Engineer: The target is a Staphylococcus metal-dependent transcriptional regulator: MITDAQKKYLKIIFQLGGDIELVSNKMLSKKLGAAPPSISQMLDRLTEAGFVKSEHYRGVMLTKKGLTYTIEMTNNHEIIKAFFIKVLKVLLQSKKI

The starting nanobody is: QVQLVESGGALVQPGGSLRLSCAASGFTSSIYPMRWYRQAPGKEREWVAGIGLSVPRTLYEDSVEGRFTISRDDARNTVYLQMNSLKPEDTAVYYCAATEYYDDDDFKDYWGQGTQVTVSS

Predicted starting complex, target first:
């Protein structure tokens, strides 16, 4: 079971681009307004749960598990819009044949 | 086996344009996050731009936003970096990297060999 605090962190990590590049503790501390020890402790818990992977004190990136979970719990209009545009484009190309 | 091959690095004048390519092969999926980094002499490698799994999710480092554009051709497994309004401070070896999700709770990054971009009069 994942806590509300863990869900908040996953959402913020995704907002900061954690599906594309490492998100540093500094970026998270700035966005969340939380002290560095609290950030590190939560990232350790998320890593242990398999939602993120850290890299040599440079930050964390979402795992496949973490990304899937974050997308499922987030109504992200940009992701949904991109999916619909891609699907409609395939359908229009098929219909023209 | 996974390979990333950058190309397109060259010597250009300030204000010029250049397009880098990163061709990927050996991945089990044609959709995976890809990123560009650069490393100037005597400096640490820094992230430049990235493109995610869902289109059009792209991110840029502040100093290149508005000048550089990352794009992807999924059919060719190739990512591009269009660099416009080039400045001498853009001089660096440019590396591409890609993340392969080989497990639900783990992944591996792969790196190319790099391509040299030099912006000089």
């Amino acid at each position: 079971m994942i806590t509300d605090a863990q869900k908040k962190y996953l959402k913020i990590i995704f907002q900061l681009g954690g599906d594309i590049e490492l998100v540093s503790n500094k970026m998270l501390s700035k966005k969340l307004g939380a002290a560095p020890p609290s950030i590190s402790q939560m990232l350790d818990r998320l890593t242990e749960a398999g939602f993120v992977k850290s890299e040599h004190y440079r930050g964390v990136m979402l795992t496949k598990k973490g990304l899937t979970y974050t997308i499922e719990m987030t109504n992200n209009h940009e992701i949904i819009k991109a999916f619909f545009i891609k699907v409609l484009k395939v359908l229009l190309q098929s219909k023209k044949i | 086996q996974v390979q990333l091959v950058e190309s397109g690095g060259a010597l250009v004048q300030p204000g010029g344009s250049l397009r880098l390519s990163c061709a990927a092969s050996g991945f089990t999926s044609s959709i995976y996050p890809m990123r560009w980094y650069r490393q100037a002499p005597g400096k640490e490698r820094e992230w430049v731009a990235g493109i995610g799994l869902s289109v059009p999710r792209t991110l840029y480092e502040d100093s290149v936003e508005g000048r550089f554009t990352i794009s992807r051709d999924d059919a060719r497994n190739t990512v591009y970096l269009q660099m416009n309004s080039l400045k001498p401070e853009d001089t660096a070896v440019y590396y591409c990297a890609a993340t392969e999700y080989y497990d639900d709770d783990d992944f591996k990054d792969y790196w190319g060999q790099g391509t040299q971009v030099t912006v000089s009069s």

How does it sit, numbering each chain sequentially rather than by antibody convention?

Analyst: All structures and outcomes here are computed predictions, untested by experiment. The binder's Arg35, Tyr37 and Trp47 surround target Glu21, while Arg57 and Leu59 in CDR2 meet target Ile20 and its neighbours. CDR3 covers target Lys53 and the strand-to-helix stretch from Met61 to Lys65.

Engineer: With that as the parent, would Arg57Tyr + Asp104Gln leave binding the same?

Analyst: Arg57 hydrogen-bonds to target Phe14's backbone, lies against Ile20 and salt-bridges Asp19; Asp104 makes backbone hydrogen bonds with target Lys64 and Lys65. Predicted binding decreases. No reliable pose emerges, and either substitution could be responsible.

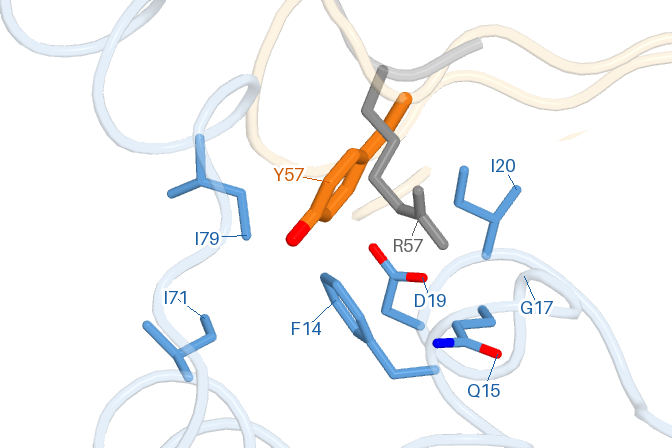
Arg57Tyr overlaid on the parent's pose, with the old side chain gray, the new orange, and target residues including Phe14 and Asp19 blue. The close-ups each come from a single predicted structure, whose polar contacts are dashed; a bond that most other predictions lack is treated as absent in the text.

Engineer: Is the Ile31Leu + Arg35Glu variant worse than the parent?

Analyst: In CDR1, Ile31 grazes target Lys86, while Arg35 bonds to target Ile20's backbone and pairs with Glu21. Yes, it is predicted to be far worse. Its placement is uncertain, but an acid facing Glu21 plausibly turns attraction into repulsion.

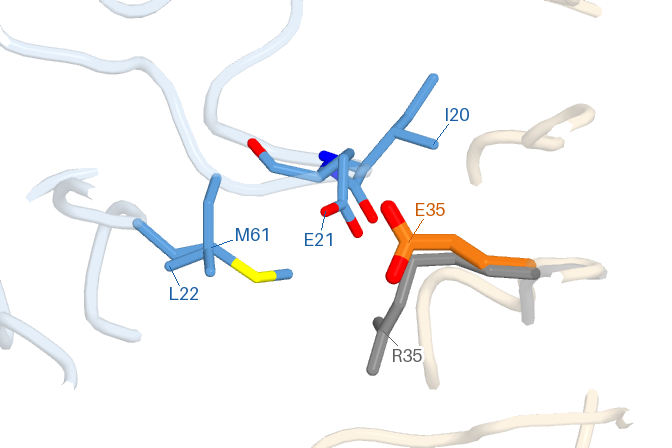
Arg35Glu overlaid on the parent's pose, near target Ile20 and Glu21.

Engineer: Would I regret ordering Tyr32Asn + Arg35Lys?

Analyst: Tyr32 has no steady contact, and Arg35 holds target Ile20 and Glu21. No, predicted binding improves greatly, making this the parent. Lys35 keeps the hydrogen bond and salt bridge, and Asn32 brushes target Leu67. Binder Pro33 gains packing on Ile20, and binder Val55 on Phe14 and Ile71. Smaller side chains may let the loops settle closer, though neither substitution is tested alone.

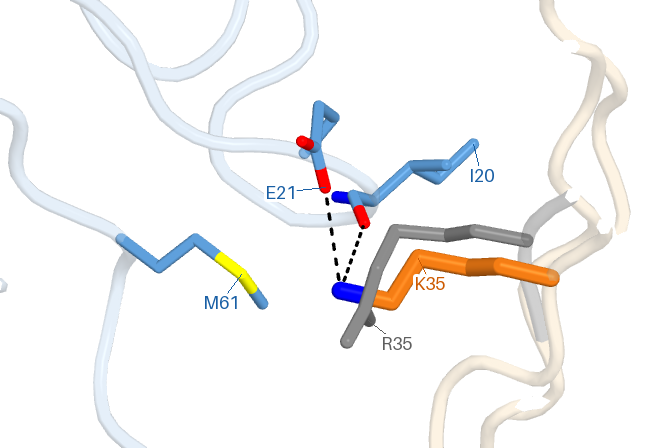
Arg35Lys beside target Ile20, Glu21 and Met61.

Engineer: If Val55Leu + Tyr101Thr were the only difference, would binding hold steady?

Analyst: Val55 touches target Phe14 and Ile71; Tyr101, in CDR3, bonds to target Leu62's backbone and rests on Thr63 and Lys64. No, modelled binding falls sharply. There is no dependable pose to show which change matters.

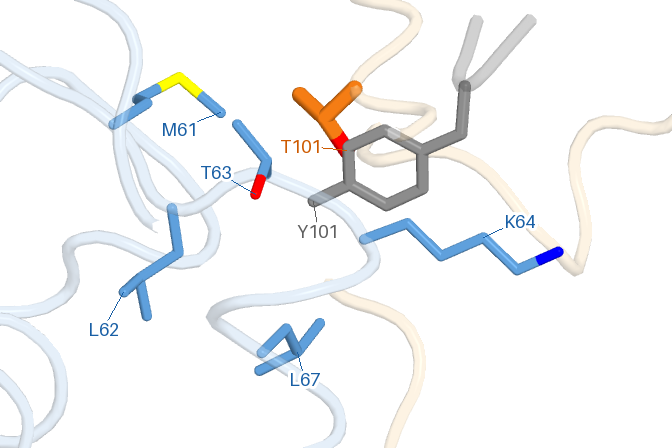
Tyr101Thr overlaid on the parent's pose, near target Leu62, Thr63 and Lys64.

Engineer: Does Tyr101Ala + Phe107His bind worse than the parent?

Analyst: Both original rings touch target Thr63, and Phe107 also covers Lys53 and Met61. Yes, far worse in the prediction. The new contacts are uncertain, but CDR3 probably loses much of its packing surface.

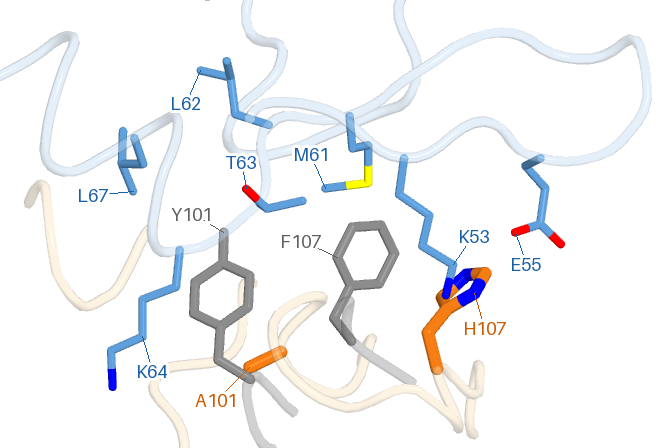
Tyr101Ala + Phe107His with target Lys53, Met61 and Thr63.

Engineer: Is Tyr101Ile alone an order I'd regret?

Analyst: It removes the tyrosine lying along target Leu62 to Lys64. Probably, since expected binding is much weaker. No convincing pose results, suggesting that a branched hydrophobic group cannot stand in for the flat ring.

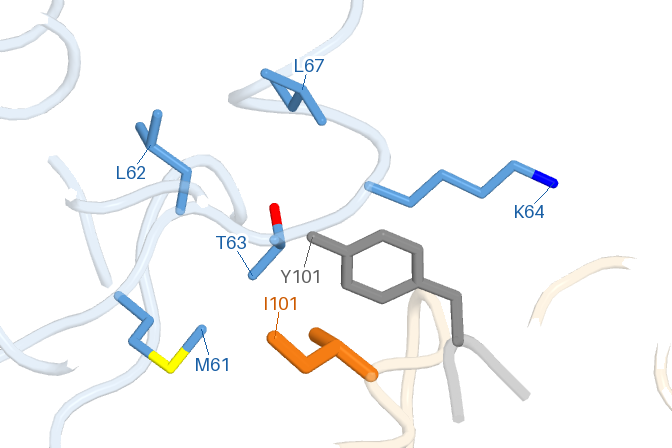
Tyr101Ile with target Leu62, Thr63 and Lys64.

Engineer: Would binding stay the same with Ile51Leu + Tyr101Asn?

Analyst: Ile51, in CDR2, only skims target Ile20, while Tyr101 supplies its packing and Leu62 bond. No, computed binding decreases. Leu51 remains peripheral, Asn101 touches only Thr63, and binder Asp104 loses its backbone bonds to target Thr63, Lys64 and Lys65. The ring may help position the loop.

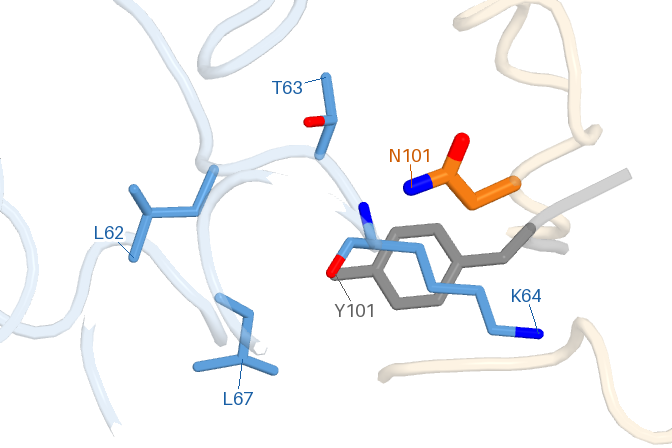
Tyr101Asn with target Thr63 and Lys64.

Engineer: Is Tyr101Asn by itself worse than the parent?

Analyst: The same tyrosine contacts are at stake. Yes, it is predicted to be far worse. Asn101 makes no lasting contact, and binder Asp106 loses its packing against target Lys53. This substitution suffices to do harm; the contacts don't explain why the pair fares less badly.

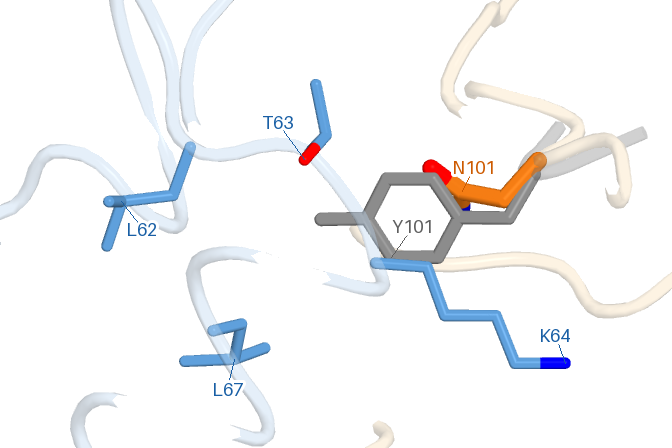
Tyr101Asn with target Leu62, Thr63, Lys64 and Leu67.

Engineer: Would I regret Arg57Val?

Analyst: Arg57 engages target Phe14, Asp19 and Ile20. Probably, as predicted binding drops steeply. The pose is unresolved, but a short, neutral side chain can supply neither the salt bridge nor the hydrogen bond, which likely explains the loss.

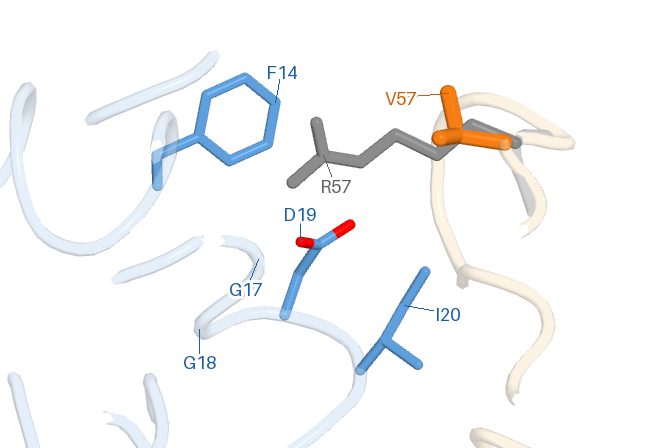
Arg57Val overlaid on the parent's pose, near target Phe14 and Asp19.

Engineer: Would Arg57Met + Leu59Asn leave binding unchanged?

Analyst: Alongside Arg57's contacts, this involves Leu59's packing on target Gly17 and Ile20. No, modelled binding decreases greatly, with no trustworthy pose. Methionine offers length without charge, and asparagine puts a polar group at a hydrophobic contact; both may contribute.

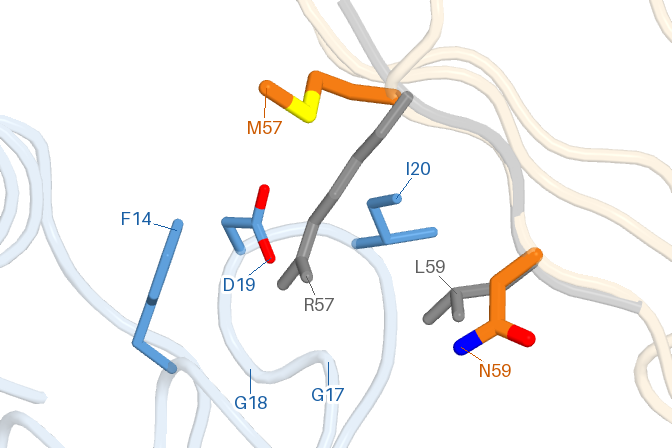
Arg57Met + Leu59Asn overlaid on the parent's pose, near target Gly17, Asp19 and Ile20.

Engineer: Is Ser30Gln + Asp105Glu a worse binder than the parent?

Analyst: Ser30, in CDR1, has no stable contact, and Asp105, in CDR3, lies against target Gly50. No, it is predicted to be better and becomes the parent. Glu105 keeps Gly50 and adds packing and a salt bridge with target Lys65, while Gln30 just grazes Lys64. Glutamate's extra carbon plausibly provides the reach, though its effect isn't isolated.

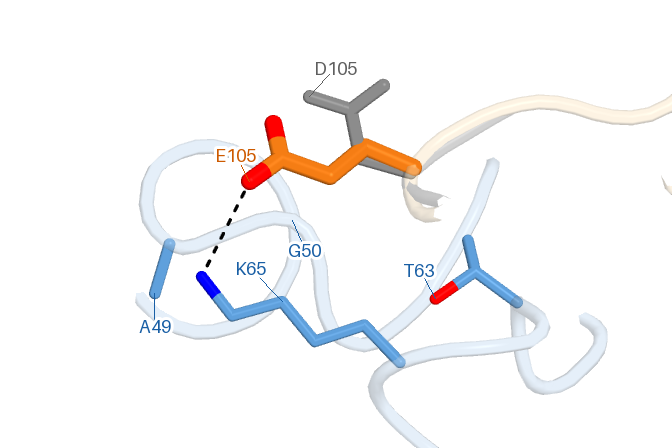
Asp105Glu with target Gly50 and Lys65.

Engineer: Is Ser54Ile something I'd regret ordering?

Analyst: Ser54, in CDR2, hardly reaches target Leu67. No, it improves predicted binding and is carried forward. Ile54 packs against that helix leucine, probably burying hydrophobic surface that serine leaves exposed.

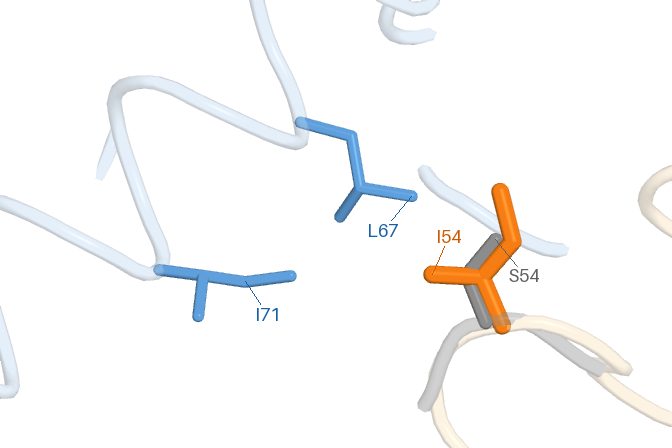
Ser54Ile with target Leu67 and Ile71.

Engineer: With Arg57Ile + Glu105Asn, would binding stay level?

Analyst: The original residues form salt bridges with target Asp19 and Lys65, respectively. No, computed binding falls a long way. Asn105 retains only Gly50, and Ile57 meets target Phe83 instead of the usual patch. Losing both charge pairs may let the binder shift.

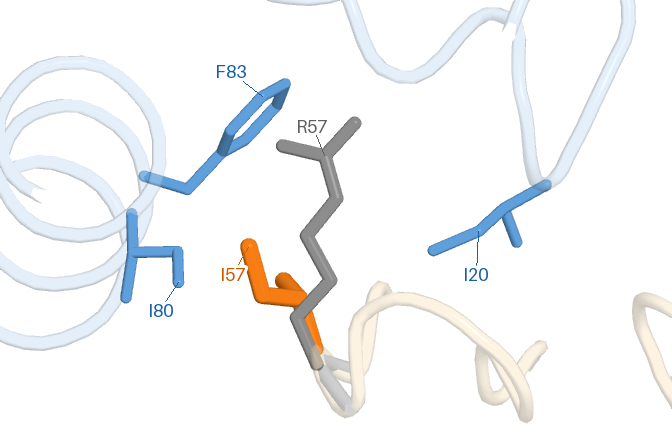
Arg57Ile near target Ile80 and Phe83, with the parent overlaid on the new pose.

Engineer: Is the Tyr101Arg variant worse than the parent?

Analyst: Tyr101 still bonds to target Leu62 and lies on Thr63 and Lys64. Yes, predicted binding is worse. Arg101 preserves the hydrogen bond but loses the packing, so that bond alone seems insufficient.

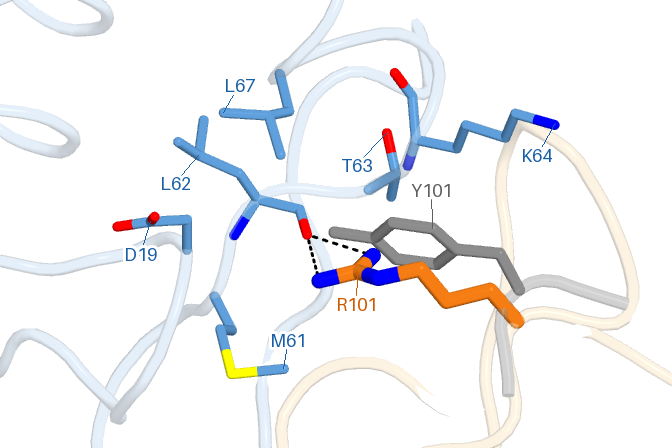
Tyr101Arg with target Leu62, Thr63 and Lys64.

Engineer: Would I be sorry to order Tyr101Trp + Asp104Tyr?

Analyst: Beside Tyr101's contacts, Asp104's backbone bonds to target Thr63, Lys64 and Lys65. Not really; expected binding is about the same, and the parent stays. Trp101 lacks the Leu62 bond but covers Thr63, Lys64 and Leu67. Tyr104 lies against both lysines, keeping the Lys65 backbone bond, and binder Gln30 gains a hydrogen bond to Lys64. Gains may offset losses.

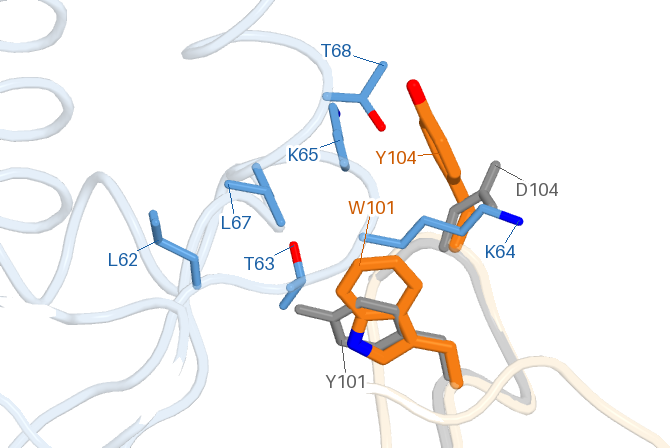
Tyr101Trp + Asp104Tyr with target Lys64, Lys65 and Leu67.

Engineer: If Gly52Leu were the only change, would binding remain the same?

Analyst: Gly52, in CDR2, makes only glancing contact with target Ile20. No, predicted binding decreases sharply. Leu52 presses on Asp19 and Ile20, and binder Lys35, Arg57 and Thr99 gain contacts. However, Ile54 loses target Leu67 and Val55 loses target Phe14, so the added bulk may lever CDR2 off its hydrophobic patch.

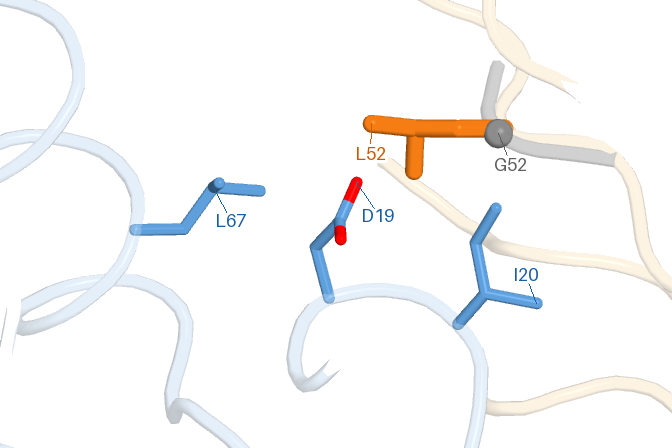
Gly52Leu near target Asp19 and Ile20, with the parent overlaid on the new pose.

Engineer: Does Arg57Leu + Leu59Val bind less well than the parent?

Analyst: Both original residues touch target Ile20, with Arg57 also bonding to Phe14 and Asp19. Yes, far less well in the prediction, and without a clear pose. Hydrophobic side chains apparently cannot replace arginine's polar bonds, although shortening Leu59 may also cost something.

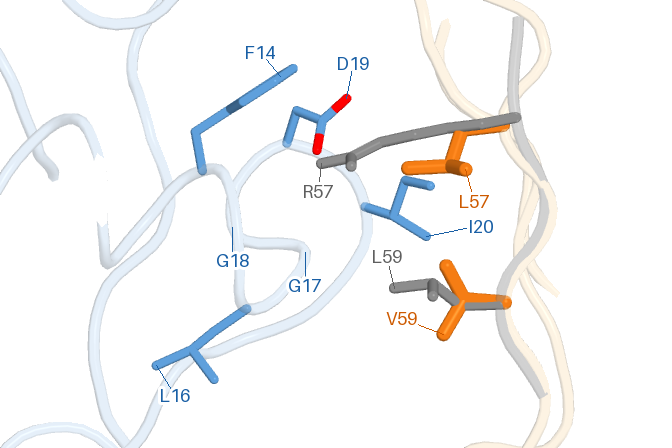
Arg57Leu + Leu59Val overlaid on the parent's pose, near target Phe14, Asp19 and Ile20.

Engineer: Would I regret ordering Arg57Gly + Tyr101Phe?

Analyst: Arg57 holds the target's Asp19 region, and Tyr101 its Leu62 to Lys64 stretch. Probably; modelled binding gets worse. Gly57 merely brushes Ile20, and binder Tyr37 loses its bond to Glu21, while Phe101 still rests on Thr63 and Lys64. The missing arginine is the likelier cause, but the pair cannot establish that.

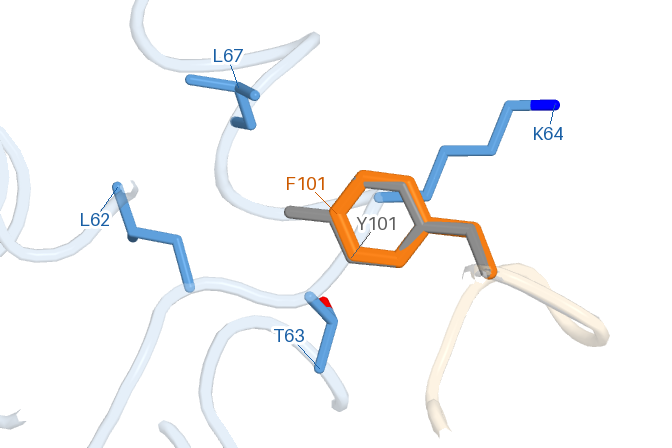
Tyr101Phe with target Leu62, Thr63 and Lys64.

Engineer: Would binding remain the same with only Tyr101His?

Analyst: Tyrosine again brings both packing and the bond to target Leu62. Yes, predicted binding is about equal, and the parent is retained. His101 lies on Thr63 and Lys64 without that bond, suggesting that the aromatic ring matters more than the hydroxyl.

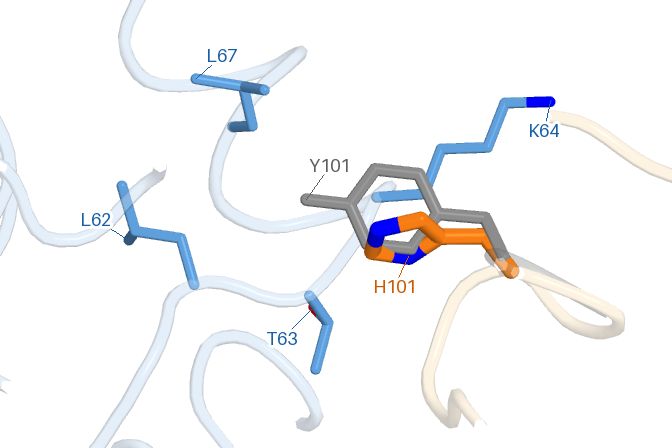
Tyr101His with target Leu62, Thr63 and Lys64.

Engineer: Which design ranks highest overall?

Analyst: The one carrying Ser30Gln + Tyr32Asn + Arg35Lys + Ser54Ile + Asp105Glu: QVQLVESGGALVQPGGSLRLSCAASGFTSQINPMKWYRQAPGKEREWVAGIGLIVPRTLYEDSVEGRFTISRDDARNTVYLQMNSLKPEDTAVYYCAATEYYDDEDFKDYWGQGTQVTVSS

Its predicted binding is far better than the starting design's. The interface is confidently modelled and includes a hydrogen bond from Asn32 to target Asp19's backbone.

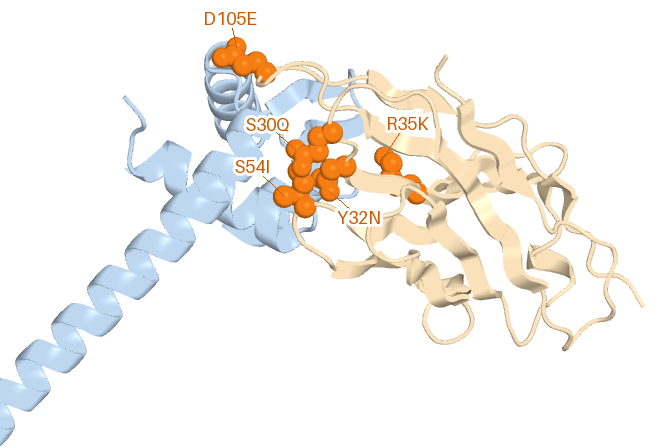
The final complex, with the target pale blue, the binder pale orange and side chains differing from the start as orange spheres.

Engineer: What does this target want from a binder?

Analyst: The predictions favor positive charges facing its acids: Arg57 at target Asp19, and Lys35, accompanied by Asn32, at target Glu21. In CDR2 they favor hydrophobic Ile54 and Val55 against target Leu67, Phe14 and Ile71, with glycine leaving room at 52. In CDR3, they favor an aromatic ring at 101 over target Thr63 and Lys64. The best design also has Phe107 on target Met61, and Glu105 and Asp106 paired with target Lys65 and Lys53, though their separate contributions are untested.

The predictions argue against replacing Arg57, putting a nonaromatic residue at 101 or adding bulk at 52. An acid at 35 looks unfavorable too, although that rests on a paired substitution.